Side-chain preferences of a minibinder against a transposase zinc-ribbon domain-containing protein

The binder covers a surface formed mainly by the target's N-terminus and the helical stretch that follows it, where aromatic and aliphatic side chains lie among charged ones. A loop from later in the chain and part of the C-terminal tail border this patch. The target is a transposase zinc-ribbon domain-containing protein from Roseobacteraceae, and the sequence shown may be one domain of it.

Target sequence: MDPGDINKFDGYFWQALALSLPEEGVAHCFPDEPSRLERLIEVRWPHGPKCSNCGNEGGSWIKTRRLFQCEQCRHQFSATSGTALHRSRLSLGVWFGAAEAIIQYRTRYFIGEDMPAHALAQKFDIHYVSARRVRKIINAEIAKGDAGILLSAICVRPQEHANF

Starting binder sequence: MNKEKLKNGFEKLQKFLEKFKKEEGLSEESKEIIEEVDKSLKEVAEGLDSDDLERVEKNIWAASNGILLLFLKKLDPEMYERLKEKLEKEQQ

Predicted structure:
Amino acid sequence: MDPGDINKFDGYFWQALALSLPEEGVAHCFPDEPSRLERLIEVRWPHGPKCSNCGNEGGSWIKTRRLFQCEQCRHQFSATSGTALHRSRLSLGVWFGAAEAIIQYRTRYFIGEDMPAHALAQKFDIHYVSARRVRKIINAEIAKGDAGILLSAICVRPQEHANF
Amino acid sequence: MNKEKLKNGFEKLQKFLEKFKKEEGLSEESKEIIEEVDKSLKEVAEGLDSDDLERVEKNIWAASNGILLLFLKKLDPEMYERLKEKLEKEQQ
């Protein structure tokens, strides 16, 4: 058996990704919206915010609104500005939970069947149209790998998913 | 899930199983995993014949994880133990 054959096995990708999720679940690990937002800030800007309008790195936090204001162009933005999560009316709890659910679902269907939008809608008590959009965005985030903000946020210790 | 995709998945898993069966120097633990995968794939074949798609899906999942454990036992023993523990919890 060639060692490289594991990379041709669809189950490897999904199980490695699932093992990078918090063992007790994202809801336990990030129990409220402030903790989820703090996680996005940490992941997106480990060295401090970068302005989504002009790219400048200097500025100040407006703590009551959870916005960063660029000192150069005065643009105000959040950790979700310029991401796939921008302008969503859904909570970060829904985004984190749905991403976890889609990953776990894929570990049970090794041929790559996507989580049904109806099942996602029922699980998170959201409209079917919203569930279809959430699923589409999350699948796009998974395809980005390390470049995706959502996977970086919820995959807290991914030592297995990319090591070989 | 449609039946043709399940049948293709079954055939792919069967090919991997046959490759592992031909390896020499397998541990007793690896031989036990091979036996469980073989049992699961027989359940898949019977489920496909009887159009019992829930039976097929359950056993494809079980066989898929067994094949992955066989890969990981040599390639990544730490991930092997973590996956094994995860799967045991999911059976509860």

The binder is a helical protein of 92 residues that meets the target chiefly through helices 1, 3 and 4. All structures and binding effects here are predicted by computation, and none is measured. Each variant is made from, and compared with, the parent sequence, meaning the best design up to that point.

D76E/K86R, in the loop before helix 4 and in the helix itself, is predicted to bind worse. Binder K86 hydrogen bonds to target Q15, whereas the arginine bonds to the backbone of target A18; both rest against target L19. Position 76 has little contact with either acid in place, and binder I60 loses its packing against target F110. Both mutations conserve charge, so the cost may come from altered reach and geometry. Neither is kept.

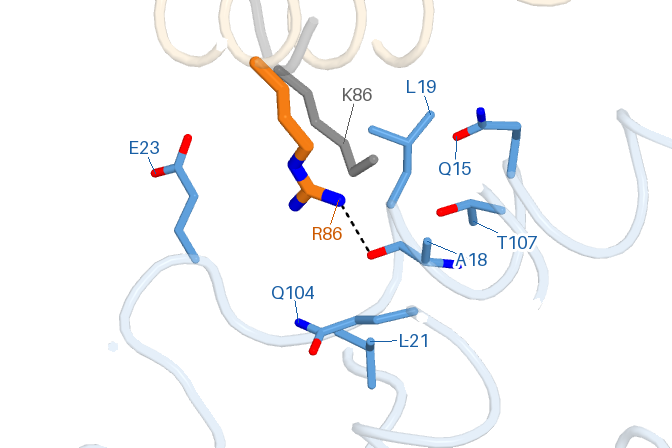
K86R, with the old side chain in gray, the new one in orange and target residues, including Q15, A18 and L19, in blue. These views use one predicted model apiece and draw its polar contacts as dashes; the text counts only contacts that most of the models share.

K12E/W61N, in helices 1 and 3, gives a predicted gain. Binder position 12 trades a salt bridge with target D10 for packing against target F110. At binder position 61, tryptophan hydrogen bonds to the backbone of target T107, while asparagine bonds to the backbone of target R108 and Y109 and still lies against R108. A small amide may suit this loop's backbone, although the two mutations cannot be judged separately. Both enter the parent sequence.

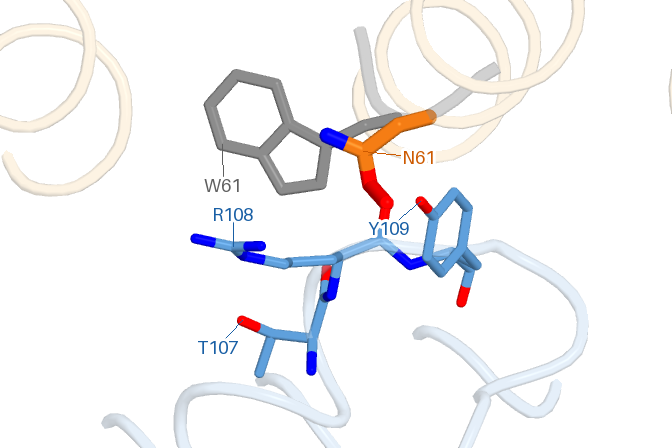
W61N beside target T107, R108 and Y109.

L72F, in helix 3, is computed to be favorable. The leucine contacts only target Y12, but the phenylalanine extends along the target helix to Q15, A16 and L19 as well. The broader ring probably buries more of this largely nonpolar face, enough to outweigh losses that include the hydrogen bond from binder N65 to target Q15. F72 is carried forward.

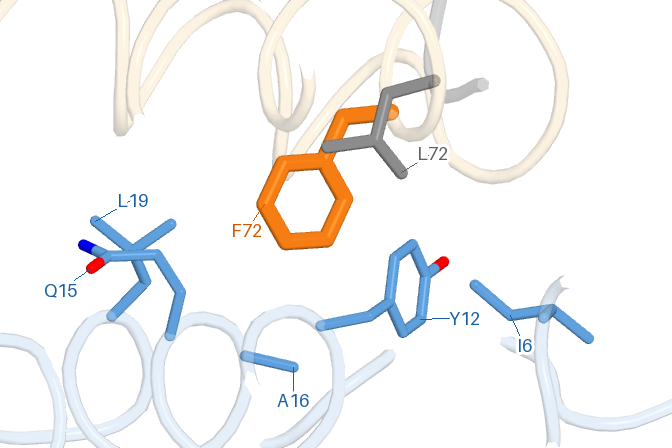
L72F with target Y12, Q15, A16 and L19.

M1Y/F71V, at the binder's N-terminus and in helix 3, is expected to be a much weaker binder. Binder M1 leans on target Y109, and the tyrosine replacing it finds no lasting partner. Binder F71 touches target M1, I6, F9 and Y12; valine retains all but M1. Hydrogen bonds from binder D76 and R82 to the target's tail also disappear. Valine may leave the space among these hydrophobic residues underfilled, though the terminal mutation could contribute. The parent sequence stands.

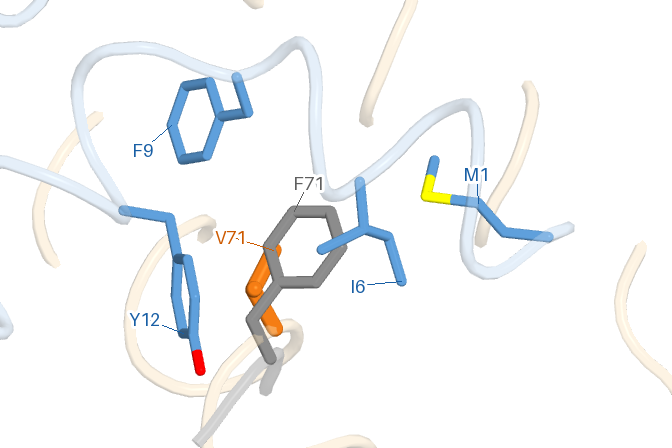
F71V among target M1, I6, F9 and Y12.

L75F/L83F, in helices 3 and 4, is predicted to bind better. Binder L75 sits against target I6 and Y12, while F75 gives up Y12 and covers target M1, D2, P3 and I6. Binder F83 keeps the leucine's contact with target Q15 and adds target L19. The rings appear to extend the packing at both ends of the patch, and the benefit cannot be assigned to either alone. Both join the parent sequence.

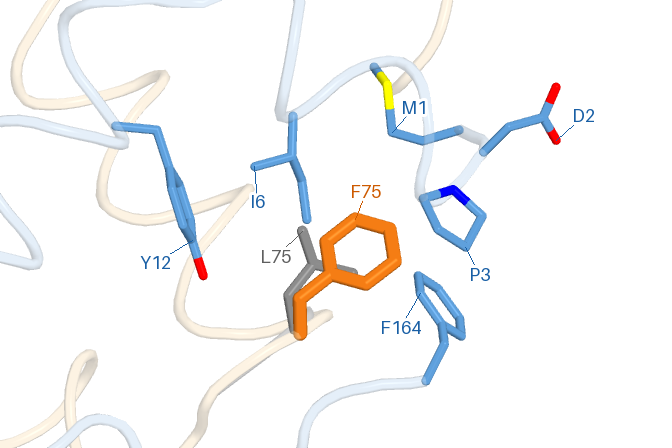
L75F with target M1, D2, P3, I6 and Y12.

E23D/E85I, in the loop after helix 1 and in helix 4, leaves predicted binding about the same. Binder D23 preserves the glutamate's hydrogen bond to the backbone of target M1 and adds some packing there. The isoleucine removes a negative charge close to target E23 but has no stable contact of its own. Relieving that repulsion may be worth little, or other shifts may offset it. The variant is not adopted.

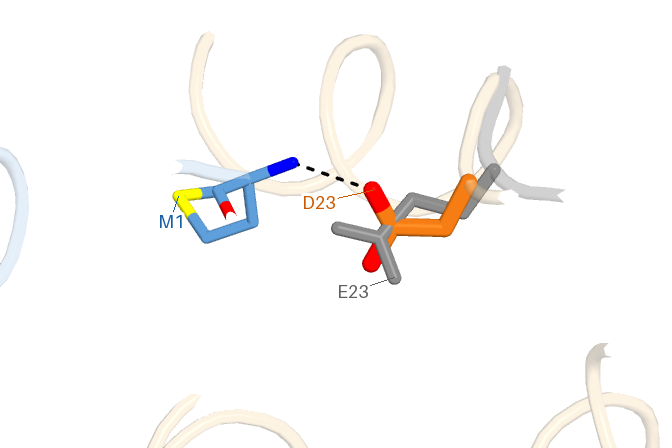
Binder mutation E23D next to target M1.

F20L/E85R, in helices 1 and 4, brings a predicted loss. Binder R85 turns the like-charge pairing with target E23 into a salt bridge, and binder L20 still touches target M1, as the phenylalanine does. However, binder K19 comes away from target M1 and binder F71 from target I6. One possible reading is that the smaller leucine loosens packing around the target's N-terminus by more than a salt bridge can repay. Both mutations are dropped.

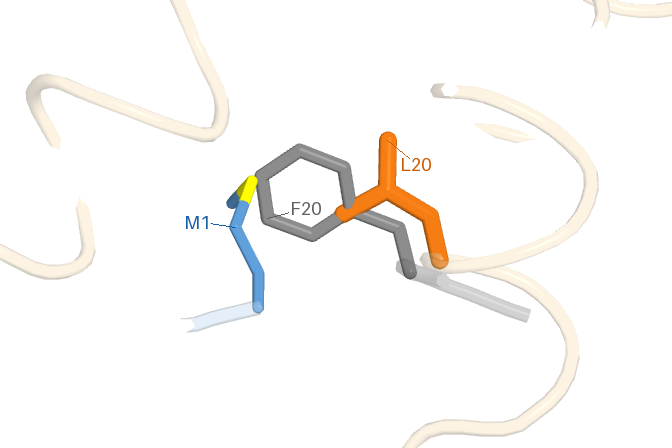
F20L next to target M1.

F16D/F75K, in helices 1 and 3, is computed to be strongly unfavorable. Binder F16 lies against target K8 and F9, whereas the aspartate only grazes K8. Lysine at binder position 75 contacts target Y12 in place of the N-terminal residues that the ring covers. Binder K19 also loses its salt bridge with target D5. Charged groups are costly to shield from water and probably make poor substitutes for these rings. The parent sequence is unchanged.

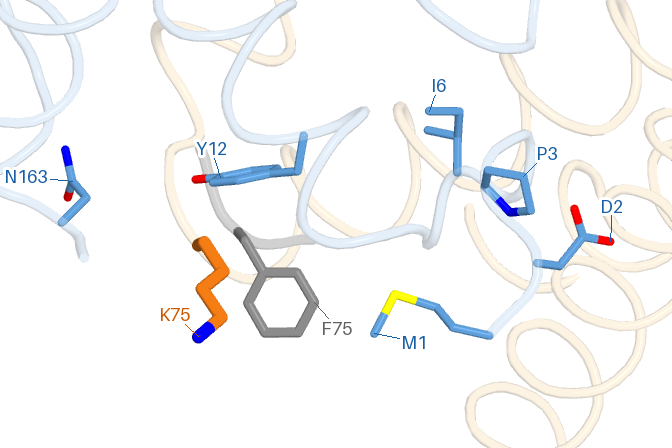
F75K with target M1, D2, P3, I6 and Y12.

M79L, in helix 4, is computed to be roughly neutral. The methionine reaches target A16, L19, S20 and Q159, and the shorter, branched leucine reaches only A16 and L19. This suggests that the contacts with S20 and Q159 are dispensable while the nonpolar pair stays covered. M79 is retained.

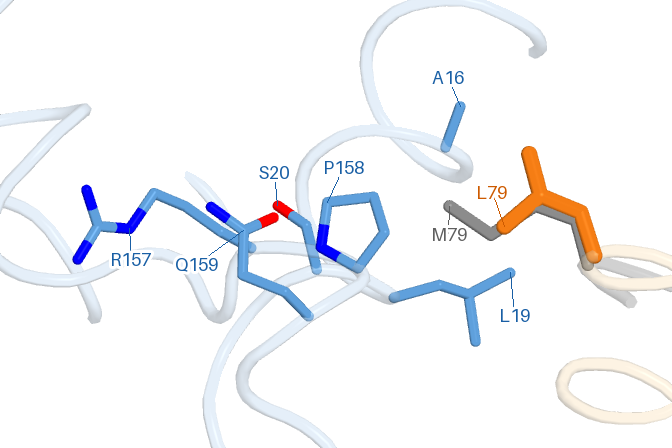
M79L with target A16, L19, S20 and Q159.

F83Y, also in helix 4, makes no appreciable difference to predicted binding. Either ring rests on target Q15 and L19, and the surrounding contacts hold. The site seems to have room for a hydroxyl without offering it a hydrogen-bond partner on the target. The parent sequence keeps F83.

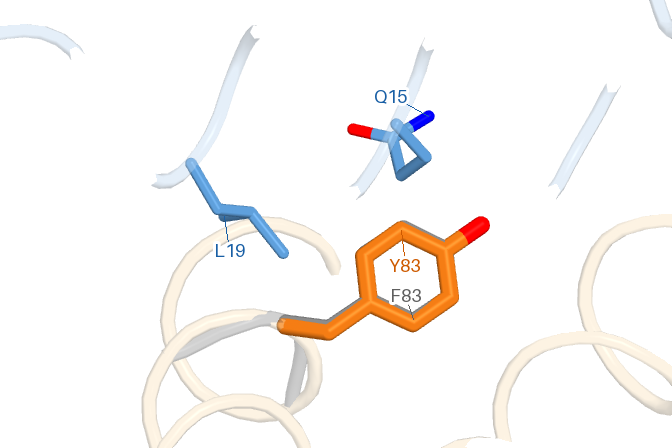
F83Y beside target Q15 and L19.

F71W/F72L, at adjacent positions in helix 3, produces a large predicted loss. Binder W71 keeps target I6 and Y12 and picks up P3, but lets go of target M1, D5 and F9. Binder L72 only brushes target Y12, where the phenylalanine spans the helix from Y12 to L19. Undoing L72F probably explains part of the result, and the bulkier indole may also fit poorly at position 71. Neither mutation is carried forward.

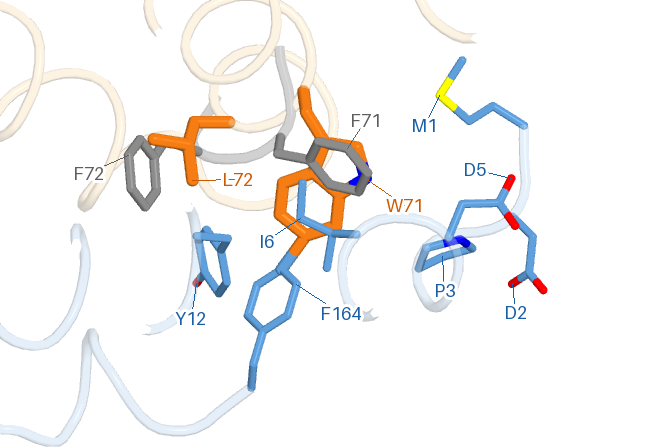
F71W/F72L with target M1, P3, D5, I6 and Y12.

E23S/F72W, in the loop after helix 1 and in helix 3, is predicted to bind much worse. Serine loses the hydrogen bond that binder E23 makes to the backbone of target M1. The tryptophan touches the same target residues as F72, namely Y12, Q15, A16 and L19, so its own contacts do not explain the result. Nearby, binder F71 parts from target F9 and binder K74 from target M1. The missing hydrogen bond, crowding by the larger ring, or both could be responsible. The variant is set aside.

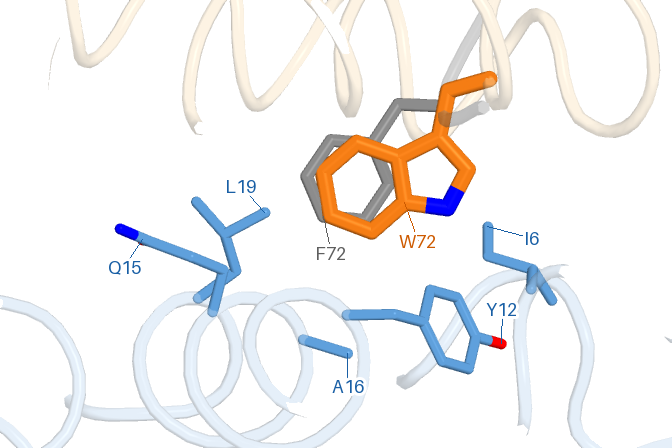
F72W with target Y12, Q15, A16 and L19.

P77E/F83D, both in helix 4, is expected to be a far weaker binder. In the parent sequence, binder P77 scarcely reaches target E160, while binder F83 covers target Q15 and L19. The variant cannot be placed reliably on the target, so its contacts are unknown. A short, charged side chain facing target L19 is a plausible cause, but replacing the proline at the start of the helix may matter too. Neither change is kept.

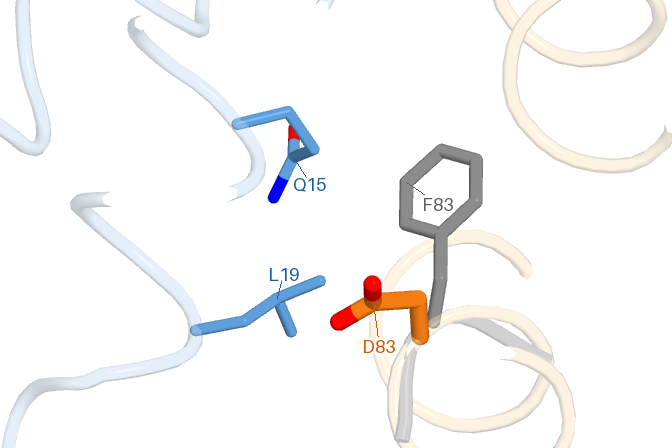
F83D, with the variant laid onto the pose of the parent sequence, beside target Q15 and L19.

For F16G/M79H, in helices 1 and 4, the predicted loss is large. Glycine has no side chain to replace the packing of binder F16 against target K8 and F9, and binder L13 also loses contact with F9. The histidine retains target L19 but not the methionine's other partners, A16, S20 and Q159. Reduced nonpolar coverage at both sites is a likely reason, and glycine may also destabilize helix 1. The parent sequence stays as it is.

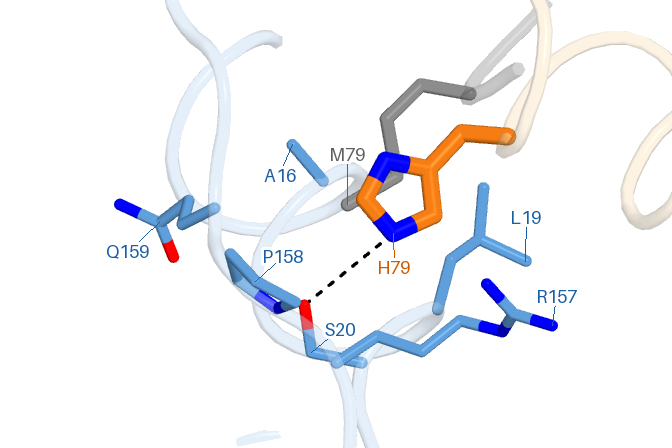
M79H with target A16, L19, S20 and Q159.

F20V/F75N, in helices 1 and 3, is computed to be highly unfavorable. The valine no longer holds the contact that binder F20 makes with target M1. The asparagine leaves target M1, D2, P3 and I6 and makes only glancing contact with target Y12. Both mutations take a ring away from the target's N-terminal segment, which probably accounts for their joint effect. Neither is adopted.

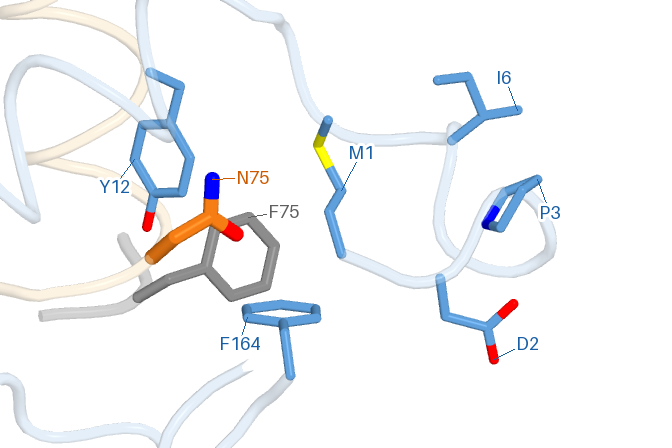
F75N with target M1, D2, P3, I6 and Y12.

The best design overall carries K12E/W61N/L72F/L75F/L83F and is predicted to bind far better than the starting binder.

Final binder sequence: MNKEKLKNGFEELQKFLEKFKKEEGLSEESKEIIEEVDKSLKEVAEGLDSDDLERVEKNINAASNGILLLFFKKFDPEMYERFKEKLEKEQQ

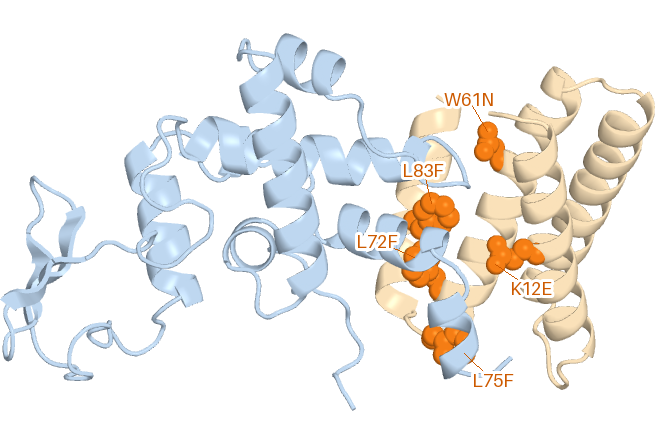
The final complex, with the target in pale blue, the binder in pale orange and the side chains that differ from the start as orange spheres.

The predictions favor a binder that lays a continuous hydrophobic surface over target M1, I6, F9, Y12, A16 and L19. Binder helix 3 carries the center through I67, L68, F71, F72 and F75, flanked by F16 and F20 on helix 1 and by M79 and F83 on helix 4. Phenylalanine at position 72 has the most direct support, while the evidence for the other rings comes from paired mutations. Position 79 accepts methionine or leucine, and position 83 phenylalanine or tyrosine.

At the edges, the favored binder has glutamate at position 12, asparagine at position 61 to hydrogen bond with the target backbone around F110, and an acidic residue at position 23 to bond with the backbone of target M1. Variants that remove or reverse the charge at binder position 85 show no predicted gain. The predictions argue against small, polar or charged replacements for the rings at binder positions 16, 20, 71, 75 and 83. They also give no support to enlarging positions 71 or 72 to tryptophan, which suggests that this surface rewards fit more than bulk.